User: The target is a PRC-barrel domain-containing protein from a Candidatus Heimdallarchaeota archaeon, and the binder is a nanobody, numbered sequentially.

Target: MKQPQKVAYDMKGKKIGKVVEEKESSKKIVVAQRSLLGTTIFVTFTQEDVLKQEGKNLWLNIGKTEFNLFVKRKRAEIKQKVKTAKFAEASGYTKAVSYAFTWGKI

Starting design: QVQLVESGGGLVQAGDSLRVSCAGSGFTFSLSALGWFRQAPGKEREFVASINFFGRTDYADSVRGRFTISRDNAESMMYLQMNSLKPEDTAVYYCAAAETLSSYRFRPEDADYWGQGTQVTVSS

The two are predicted to dock like this:
Amino acid sequence: MKQPQKVAYDMKGKKIGKVVEEKESSKKIVVAQRSLLGTTIFVTFTQEDVLKQEGKNLWLNIGKTEFNLFVKRKRAEIKQKVKTAKFAEASGYTKAVSYAFTWGKI
Amino acid sequence: QVQLVESGGGLVQAGDSLRVSCAGSGFTFSLSALGWFRQAPGKEREFVASINFFGRTDYADSVRGRFTISRDNAESMMYLQMNSLKPEDTAVYYCAAAETLSSYRFRPEDADYWGQGTQVTVSS
Repeated sequence: MKQPQKVAYDMKGKKIGKVVEEKESSKKIVVAQRSLLGTTIFVTFTQEDVLKQEGKNLWLNIGKTEFNLFVKRKRAEIKQKVKTAKFAEASGYTKAVSYAFTWGKI
Repeated sequence: QVQLVESGGGLVQAGDSLRVSCAGSGFTFSLSALGWFRQAPGKEREFVASINFFGRTDYADSVRGRFTISRDNAESMMYLQMNSLKPEDTAVYYCAAAETLSSYRFRPEDADYWGQGTQVTVSS
């Protein structure tokens, strides 16, 4: 049974995404930011980044500008990995390249 | 296939400087939080220094002002410059990485990957 999905905010109360995973044993929190023009980006924080939680709202010790810069960089890395995989397939390599972008770990 | 490999440890005299290095491979080094931890005989592993994605650093109080962490994402290298070394700095130094966007000091349990360590011994 799922709990209501938490919403993540930056340290000034600006929305940065939705909490899609909380791992109690590792104390890691995964925040998803969906883009209308791109794939969903998953960003992992630790419990020590939590400034406060009130109901379904979670405030993290990061600014939205910094969060968005990381998302932009991660999106660029994902695009480069896809490009490399297509080149490998076109040059005769038969391996499936794992696109670990949906696992939420980085 | 993930590897963190420390180097540069050794035996030095109190007051000396030493630089230890960590080479990372098999993960996205540039998107990771990085850190140095140390463990002296009979003690728990303790935080020394960290550097996040943005280059923001944090230090244990016992080393602040003497140690400097840095990263070179192009070479997938992290460094710890240790100045004014003291006998109490004697320990095995471990590099660690966490695939997190943490703006806060990460703990040993937050690390996803660990190196095997390099011994630093400071004699009086």

How does it sit?

Reply: The structures and binding changes here are all computed, not measured. The binder's CDR3 places L101 in a hydrophobic target pocket formed by V43, F45, I62, F67 and F70, with a backbone hydrogen bond to the target's T44. The binder's L31 and F53 rest on the target helix carrying F70 and R73, while its R107 and D112 form salt bridges with the target's E48 and K28.

User: The first trial swaps binder R to Y at position 56, where arginine pairs with target E66. Is the predicted effect on affinity enhancing, neutral or detrimental?

Reply: Neutral. Y56 finds no lasting partner, so the salt bridge probably contributes little.

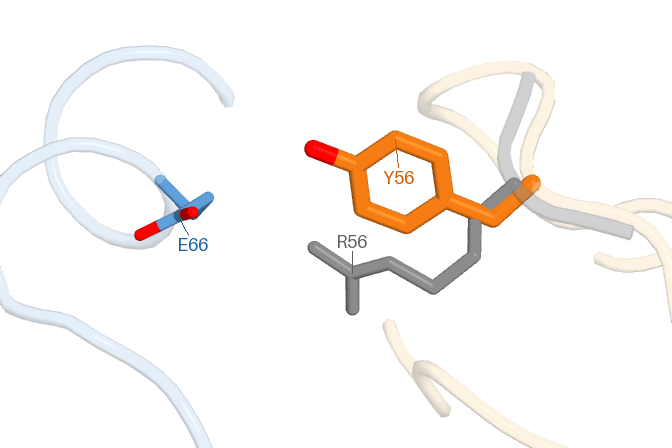
R to Y at position 56 near E66, with the old side chain gray, the new one orange and target residues blue. Each close-up shows one of several predicted models, with close polar atoms joined by dashes; the description keeps to bonds found in a majority of the models.

User: Would Y to F at position 104 be expected to raise or lower binding? The tyrosine lies against target E48.

Reply: Lower it, most likely. F104 only grazes target N61, and binder R107 loses its salt bridge to E48. The hydroxyl may help organize this polar patch.

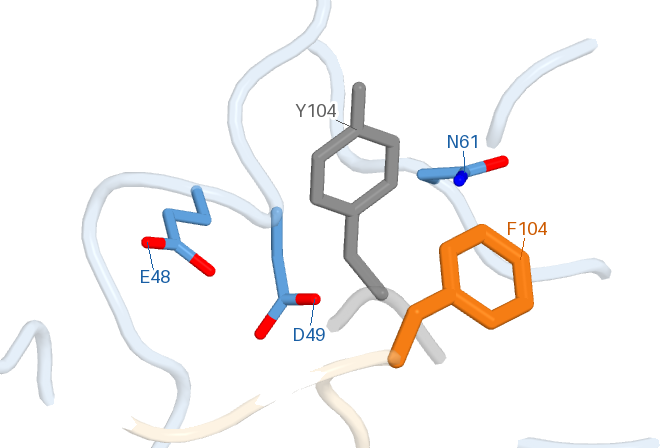
Y to F at position 104, with target E48, D49 and N61.

User: Take F to Y at position 54 with E to T at position 99. F54 touches target I62, E66 and L69, and E99 touches I106. Is this worth pursuing?

Reply: No, it is predicted to bind far worse. Y54 loses I62, T99 barely reaches target T44, and the binder's T100 and D110 lose their hold on K28. Neither swap can be blamed alone.

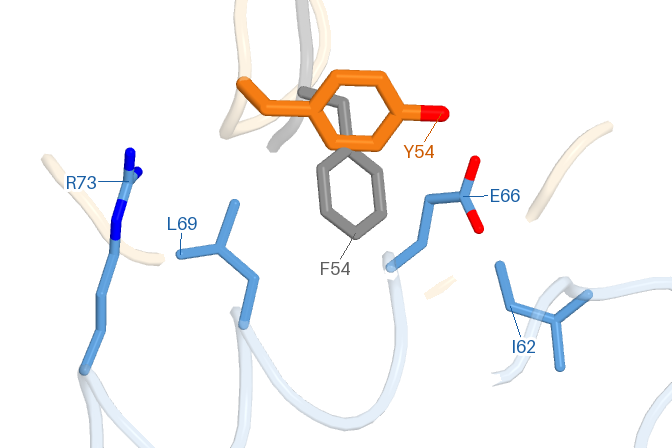
F to Y at position 54, with target I62, E66, L69 and R73.

User: Binder S102 hydrogen-bonds to target D49. How would you classify S to N at position 102?

Reply: Predicted neutral. N102 only brushes D49, but binder S103 gains a hydrogen bond to it, perhaps compensating.

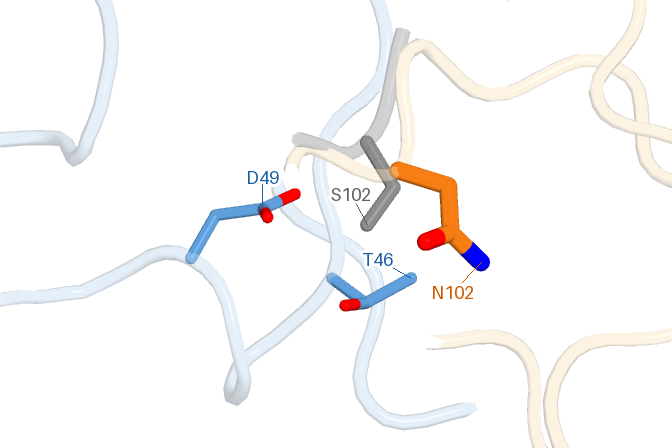
S to N at position 102, with target T46 and D49.

User: Binder S103 hydrogen-bonds to target D49 and N61. Is S to T at position 103 predicted to raise or lower binding?

Reply: Neither; it would likely stay unchanged. T103 keeps those bonds, adds another to D49 and leans on N61 and I62, apparently to little benefit.

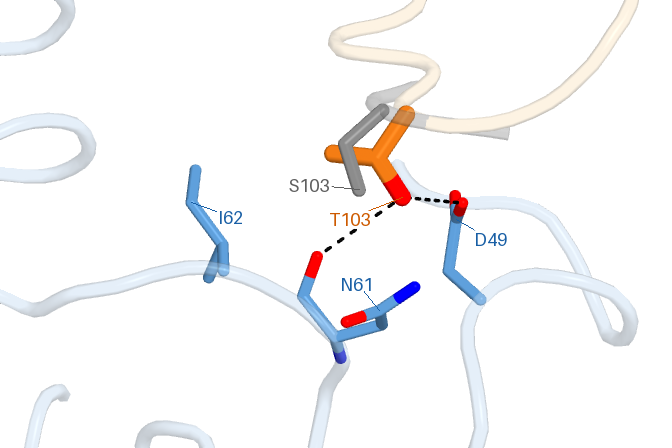
S to T at position 103, with target D49, N61 and I62.

User: Is F to D at position 54 worth pursuing? The ring covers target I62, E66 and L69.

Reply: Not for binding, which is predicted to be unchanged. D54 loses that packing and sits near the like-charged E66. Binder F53 picks up L69 and a backbone hydrogen bond to R73, which may offset the cost.

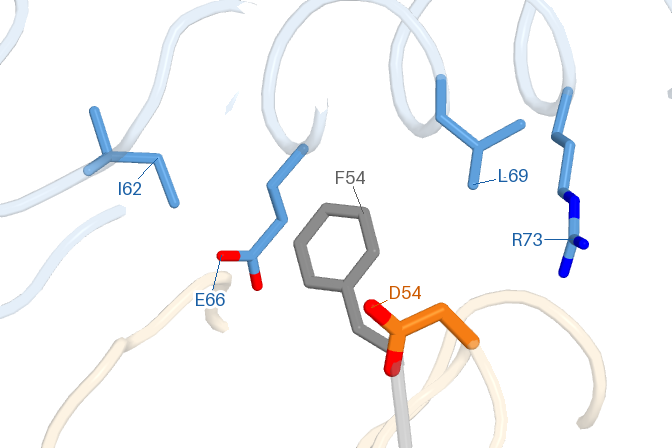
F to D at position 54, with target I62, E66, L69 and R73.

User: Classify S to L at position 102, replacing the serine that bonds to target D49.

Reply: Neutral in the prediction. The pose shifts, and L102 reaches the hydrophobic pocket and the backbone of target T44. Binder L31 and T100 lose contacts, so the rearrangement looks like an even trade.

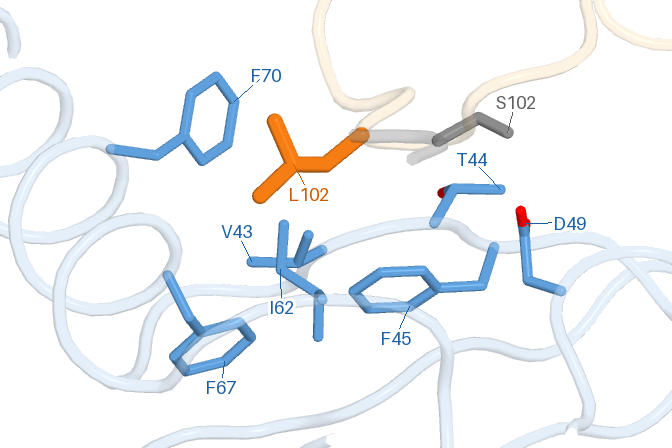
S to L at position 102, with target V43, F45, D49, I62, F67 and F70.

User: Binder L31 touches target F70, R73, K74 and E77, and T100 touches K28 and T44. Would L to E at position 31 plus T to Y at position 100 be expected to raise or lower binding?

Reply: Lower it greatly, by the prediction, and no reliable pose emerges. A charge beside target F70 or a bulky ring beside T44 could be responsible, but the trial cannot separate them.

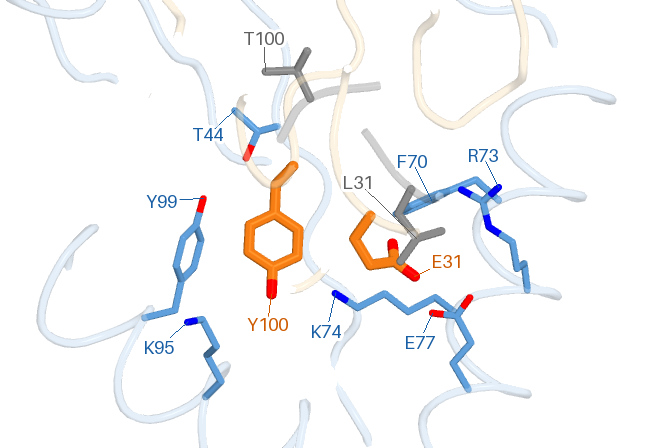
L to E at position 31 and T to Y at position 100, with target T44, F70, R73, K74 and E77.

User: Is T to S at position 28 with S to N at position 103 worth pursuing? T28 rests on target E77, and S103 bonds to D49 and N61.

Reply: Yes, it is predicted to bind better, and both swaps enter the baseline. S28 lightly touches target E77, K81 and W103, N103 keeps the serine's bonds, and binder Y104 gains contact with D49. These small changes do not clearly explain the gain or show which swap supplies it.

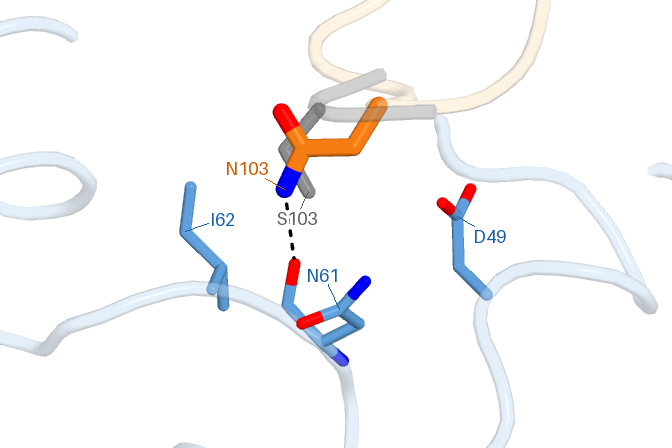
S to N at position 103, with target D49, N61 and I62.

User: Classify F to L at position 54 together with Y to F at position 104. F54 now touches target E66 and L69, while Y104 lies on E48 and D49 and hydrogen-bonds to E48's backbone.

Reply: Predicted detrimental. The pose moves, L54 keeps the same partners, and F104 rests only on target N61. The missing hydroxyl is the likelier cause, since that swap also fares worse alone.

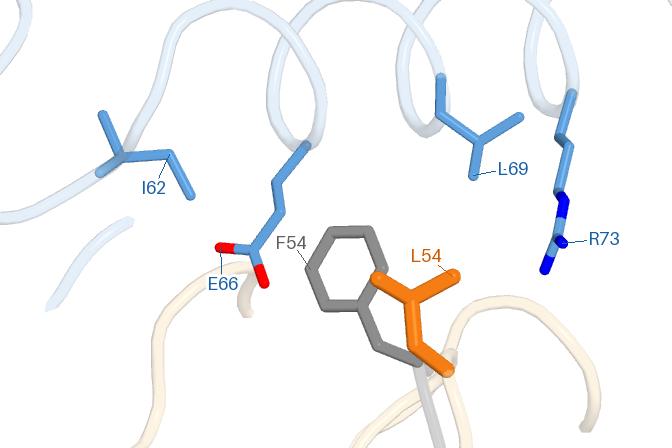
F to L at position 54, with target I62, E66, L69 and R73.

User: Binder F53 lies across target L69, F70 and R73. Which way would F to L at position 53 move predicted binding?

Reply: Sharply down, most likely. L53 packs only against F70, with a backbone hydrogen bond to R73. The pose shifts, and binder S30 and L31 let go of target E77. The broad ring probably steadies the binder on this helix.

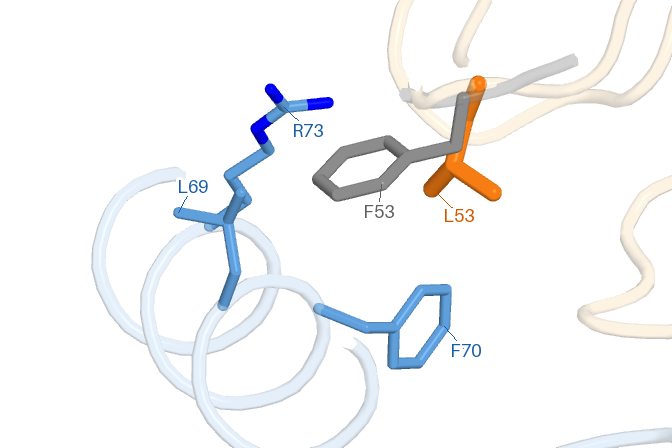
F to L at position 53, with target L69, F70 and R73.

User: Is D to Y at position 110 worth pursuing? In the baseline, the aspartate only skims target T46.

Reply: Yes, predicted binding improves, and this becomes the baseline. In an altered pose, Y110 packs against T46 and hydrogen-bonds to target E48 and, through its backbone, K28. Removing a negative charge near E48 may matter more than adding the ring.

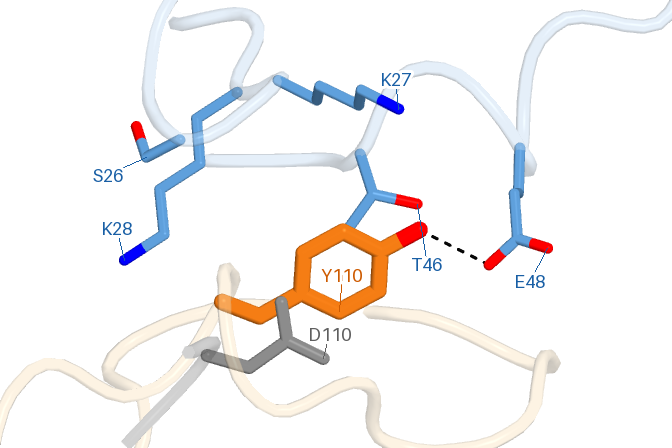
D to Y at position 110, with target K28, T46 and E48.

User: Binder T100 touches target K28 and T44. How would you classify T to I at position 100?

Reply: Predicted enhancing, so it joins the baseline. I100 touches only T44, but binder E99 gains a salt bridge to target K74, L101 packs against F67 and E109 reaches S26, while N103 loses its hydrogen bonds. A more hydrophobic branched side chain may seat the loop better.

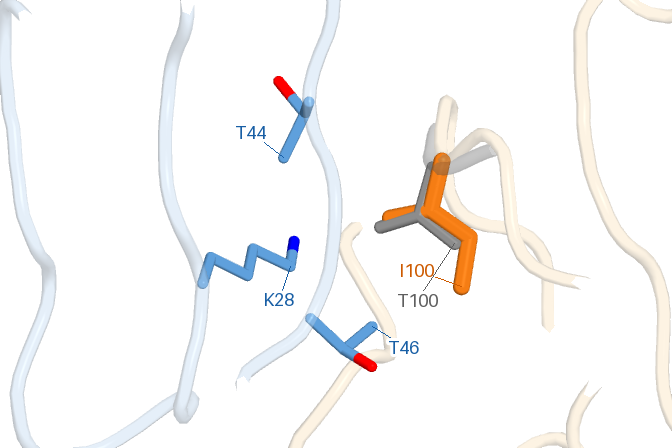
T to I at position 100, with target K28, T44 and T46.

User: Binder L101 fills the hydrophobic pocket and bonds to target T44's backbone. Is L to F at position 101 predicted to raise or lower binding?

Reply: Lower it, most likely. F101 keeps those contacts and adds target E66, but binder E99 and E109 lose K74 and S26. The larger ring may push the loop out of place.

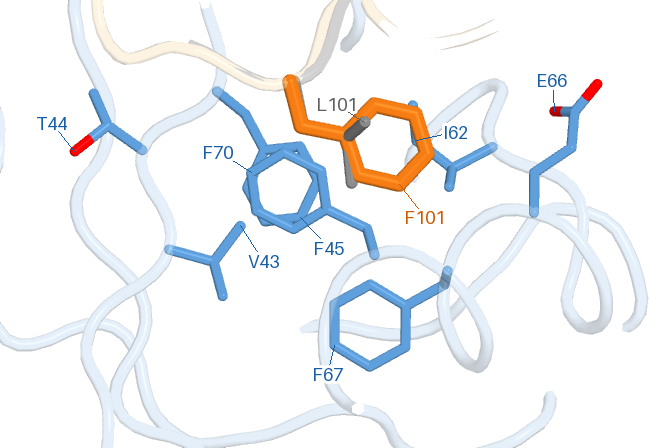
L to F at position 101, with target V43, F45, I62, F67 and F70.

User: Is F to K at position 54 with Y to Q at position 110 worth pursuing? F54 touches target I62, E66 and L69, and Y110 touches K28, T46 and E48.

Reply: Not for binding; the prediction is about level. K54 trades hydrophobic packing for a salt bridge with E66, and Q110 keeps K28 and T46. Neither ring appears essential, though the swaps could offset each other.

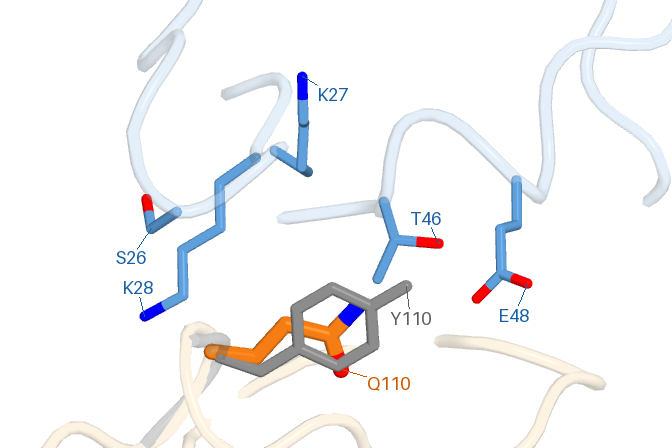
Y to Q at position 110, with target K28, T46 and E48.

User: Classify F to L at position 53 plus L to S at position 101. F53 spans target L69, F70 and R73, and L101 occupies the pocket.

Reply: Predicted detrimental. L53 again loses L69, and S101 keeps its backbone bond to target T44 but packs only against F45. Serine probably underfills the pocket, although the swap at 53 could account for the loss by itself.

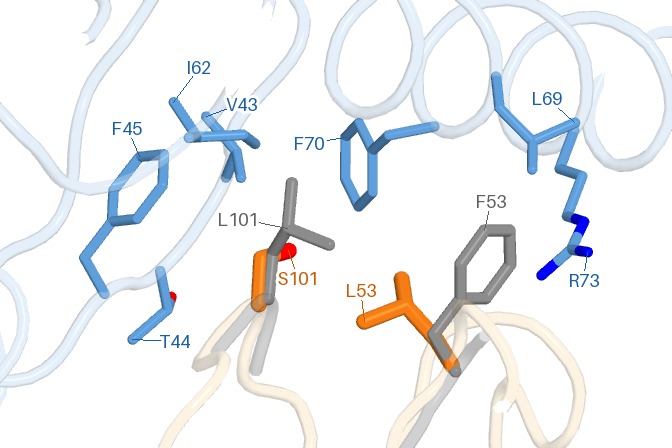
F to L at position 53 and L to S at position 101, with target F45, I62, L69, F70 and R73.

User: Would Y to V at position 110 be expected to raise or lower binding? The tyrosine contacts target K28, T46 and E48.

Reply: Neither, most likely. V110 keeps the backbone bond to K28 and the packing on T46. The bond to E48 seems dispensable, which fits the idea that being uncharged is what counts here.

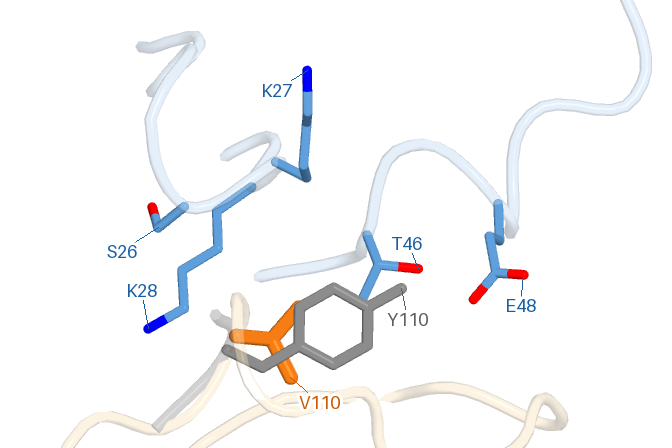
Y to V at position 110, with target K28, T46 and E48.

User: Is E to D at position 99 with E to L at position 109 worth pursuing? E99 pairs with target K74, and E109 touches S26.

Reply: Not for binding, which is expected to stay the same. The shorter D99 hardly reaches K74, while L109 lies against target S26 and K27. The added packing may balance the lost salt bridge.

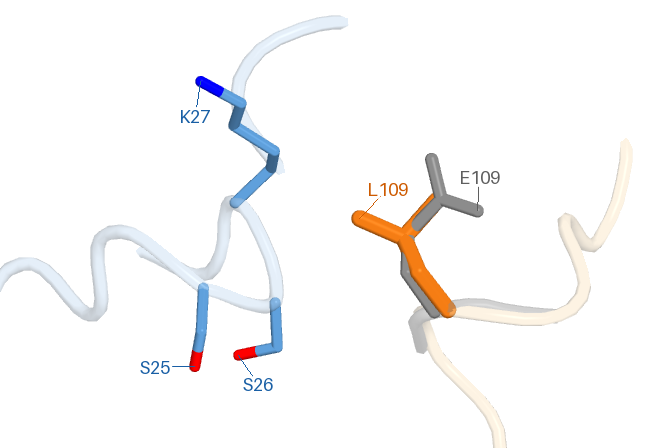
E to L at position 109, with target S25, S26 and K27.

User: Binder N103 now only grazes target D49, N61 and E66. Classify N to S at position 103.

Reply: Predicted neutral. S103 is similarly loose beside D49 and N61, so asparagine seems to add little in this baseline.

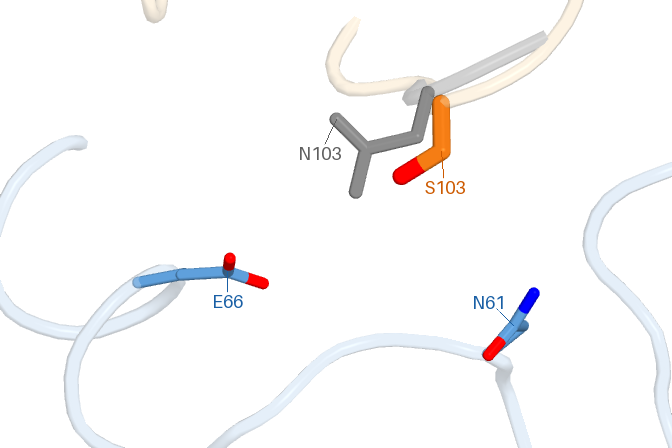
N to S at position 103, with target N61 and E66.

User: Which design is best overall?

Reply: The baseline carrying T to S at position 28, T to I at position 100, S to N at position 103 and D to Y at position 110. It is predicted to bind far better than the start, with a confidently modelled interface.

Final design: QVQLVESGGGLVQAGDSLRVSCAGSGFSFSLSALGWFRQAPGKEREFVASINFFGRTDYADSVRGRFTISRDNAESMMYLQMNSLKPEDTAVYYCAAAEILSNYRFRPEYADYWGQGTQVTVSS

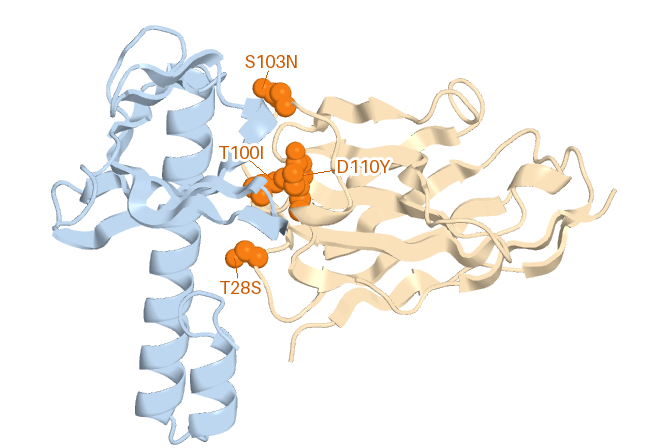
The whole final complex, with the target pale blue, the binder pale orange and side chains that differ from the start as orange spheres.

User: What does this target want from a binder?

Reply: The predictions favor leucine at binder position 101 for the hydrophobic pocket, with isoleucine at 100 against target T44. They favor phenylalanine at 53 across the target's L69, F70 and R73, and tyrosine at 104 beside its E48 and D49. Position 110 does best uncharged, with valine about as good as tyrosine. Binder L31 and the salt bridges from R107 and D112 persist in the best design, though none is tested alone.

Binder positions 56, 102 and 103 tolerate the single swaps tried, and 54 accepts even aspartate. The predictions argue against enlarging 101 to phenylalanine, shrinking 53 to leucine, removing the hydroxyl at 104 or keeping an acid at 110. They also strongly disfavor pairing E31 with Y100, or Y54 with T99, in the binder.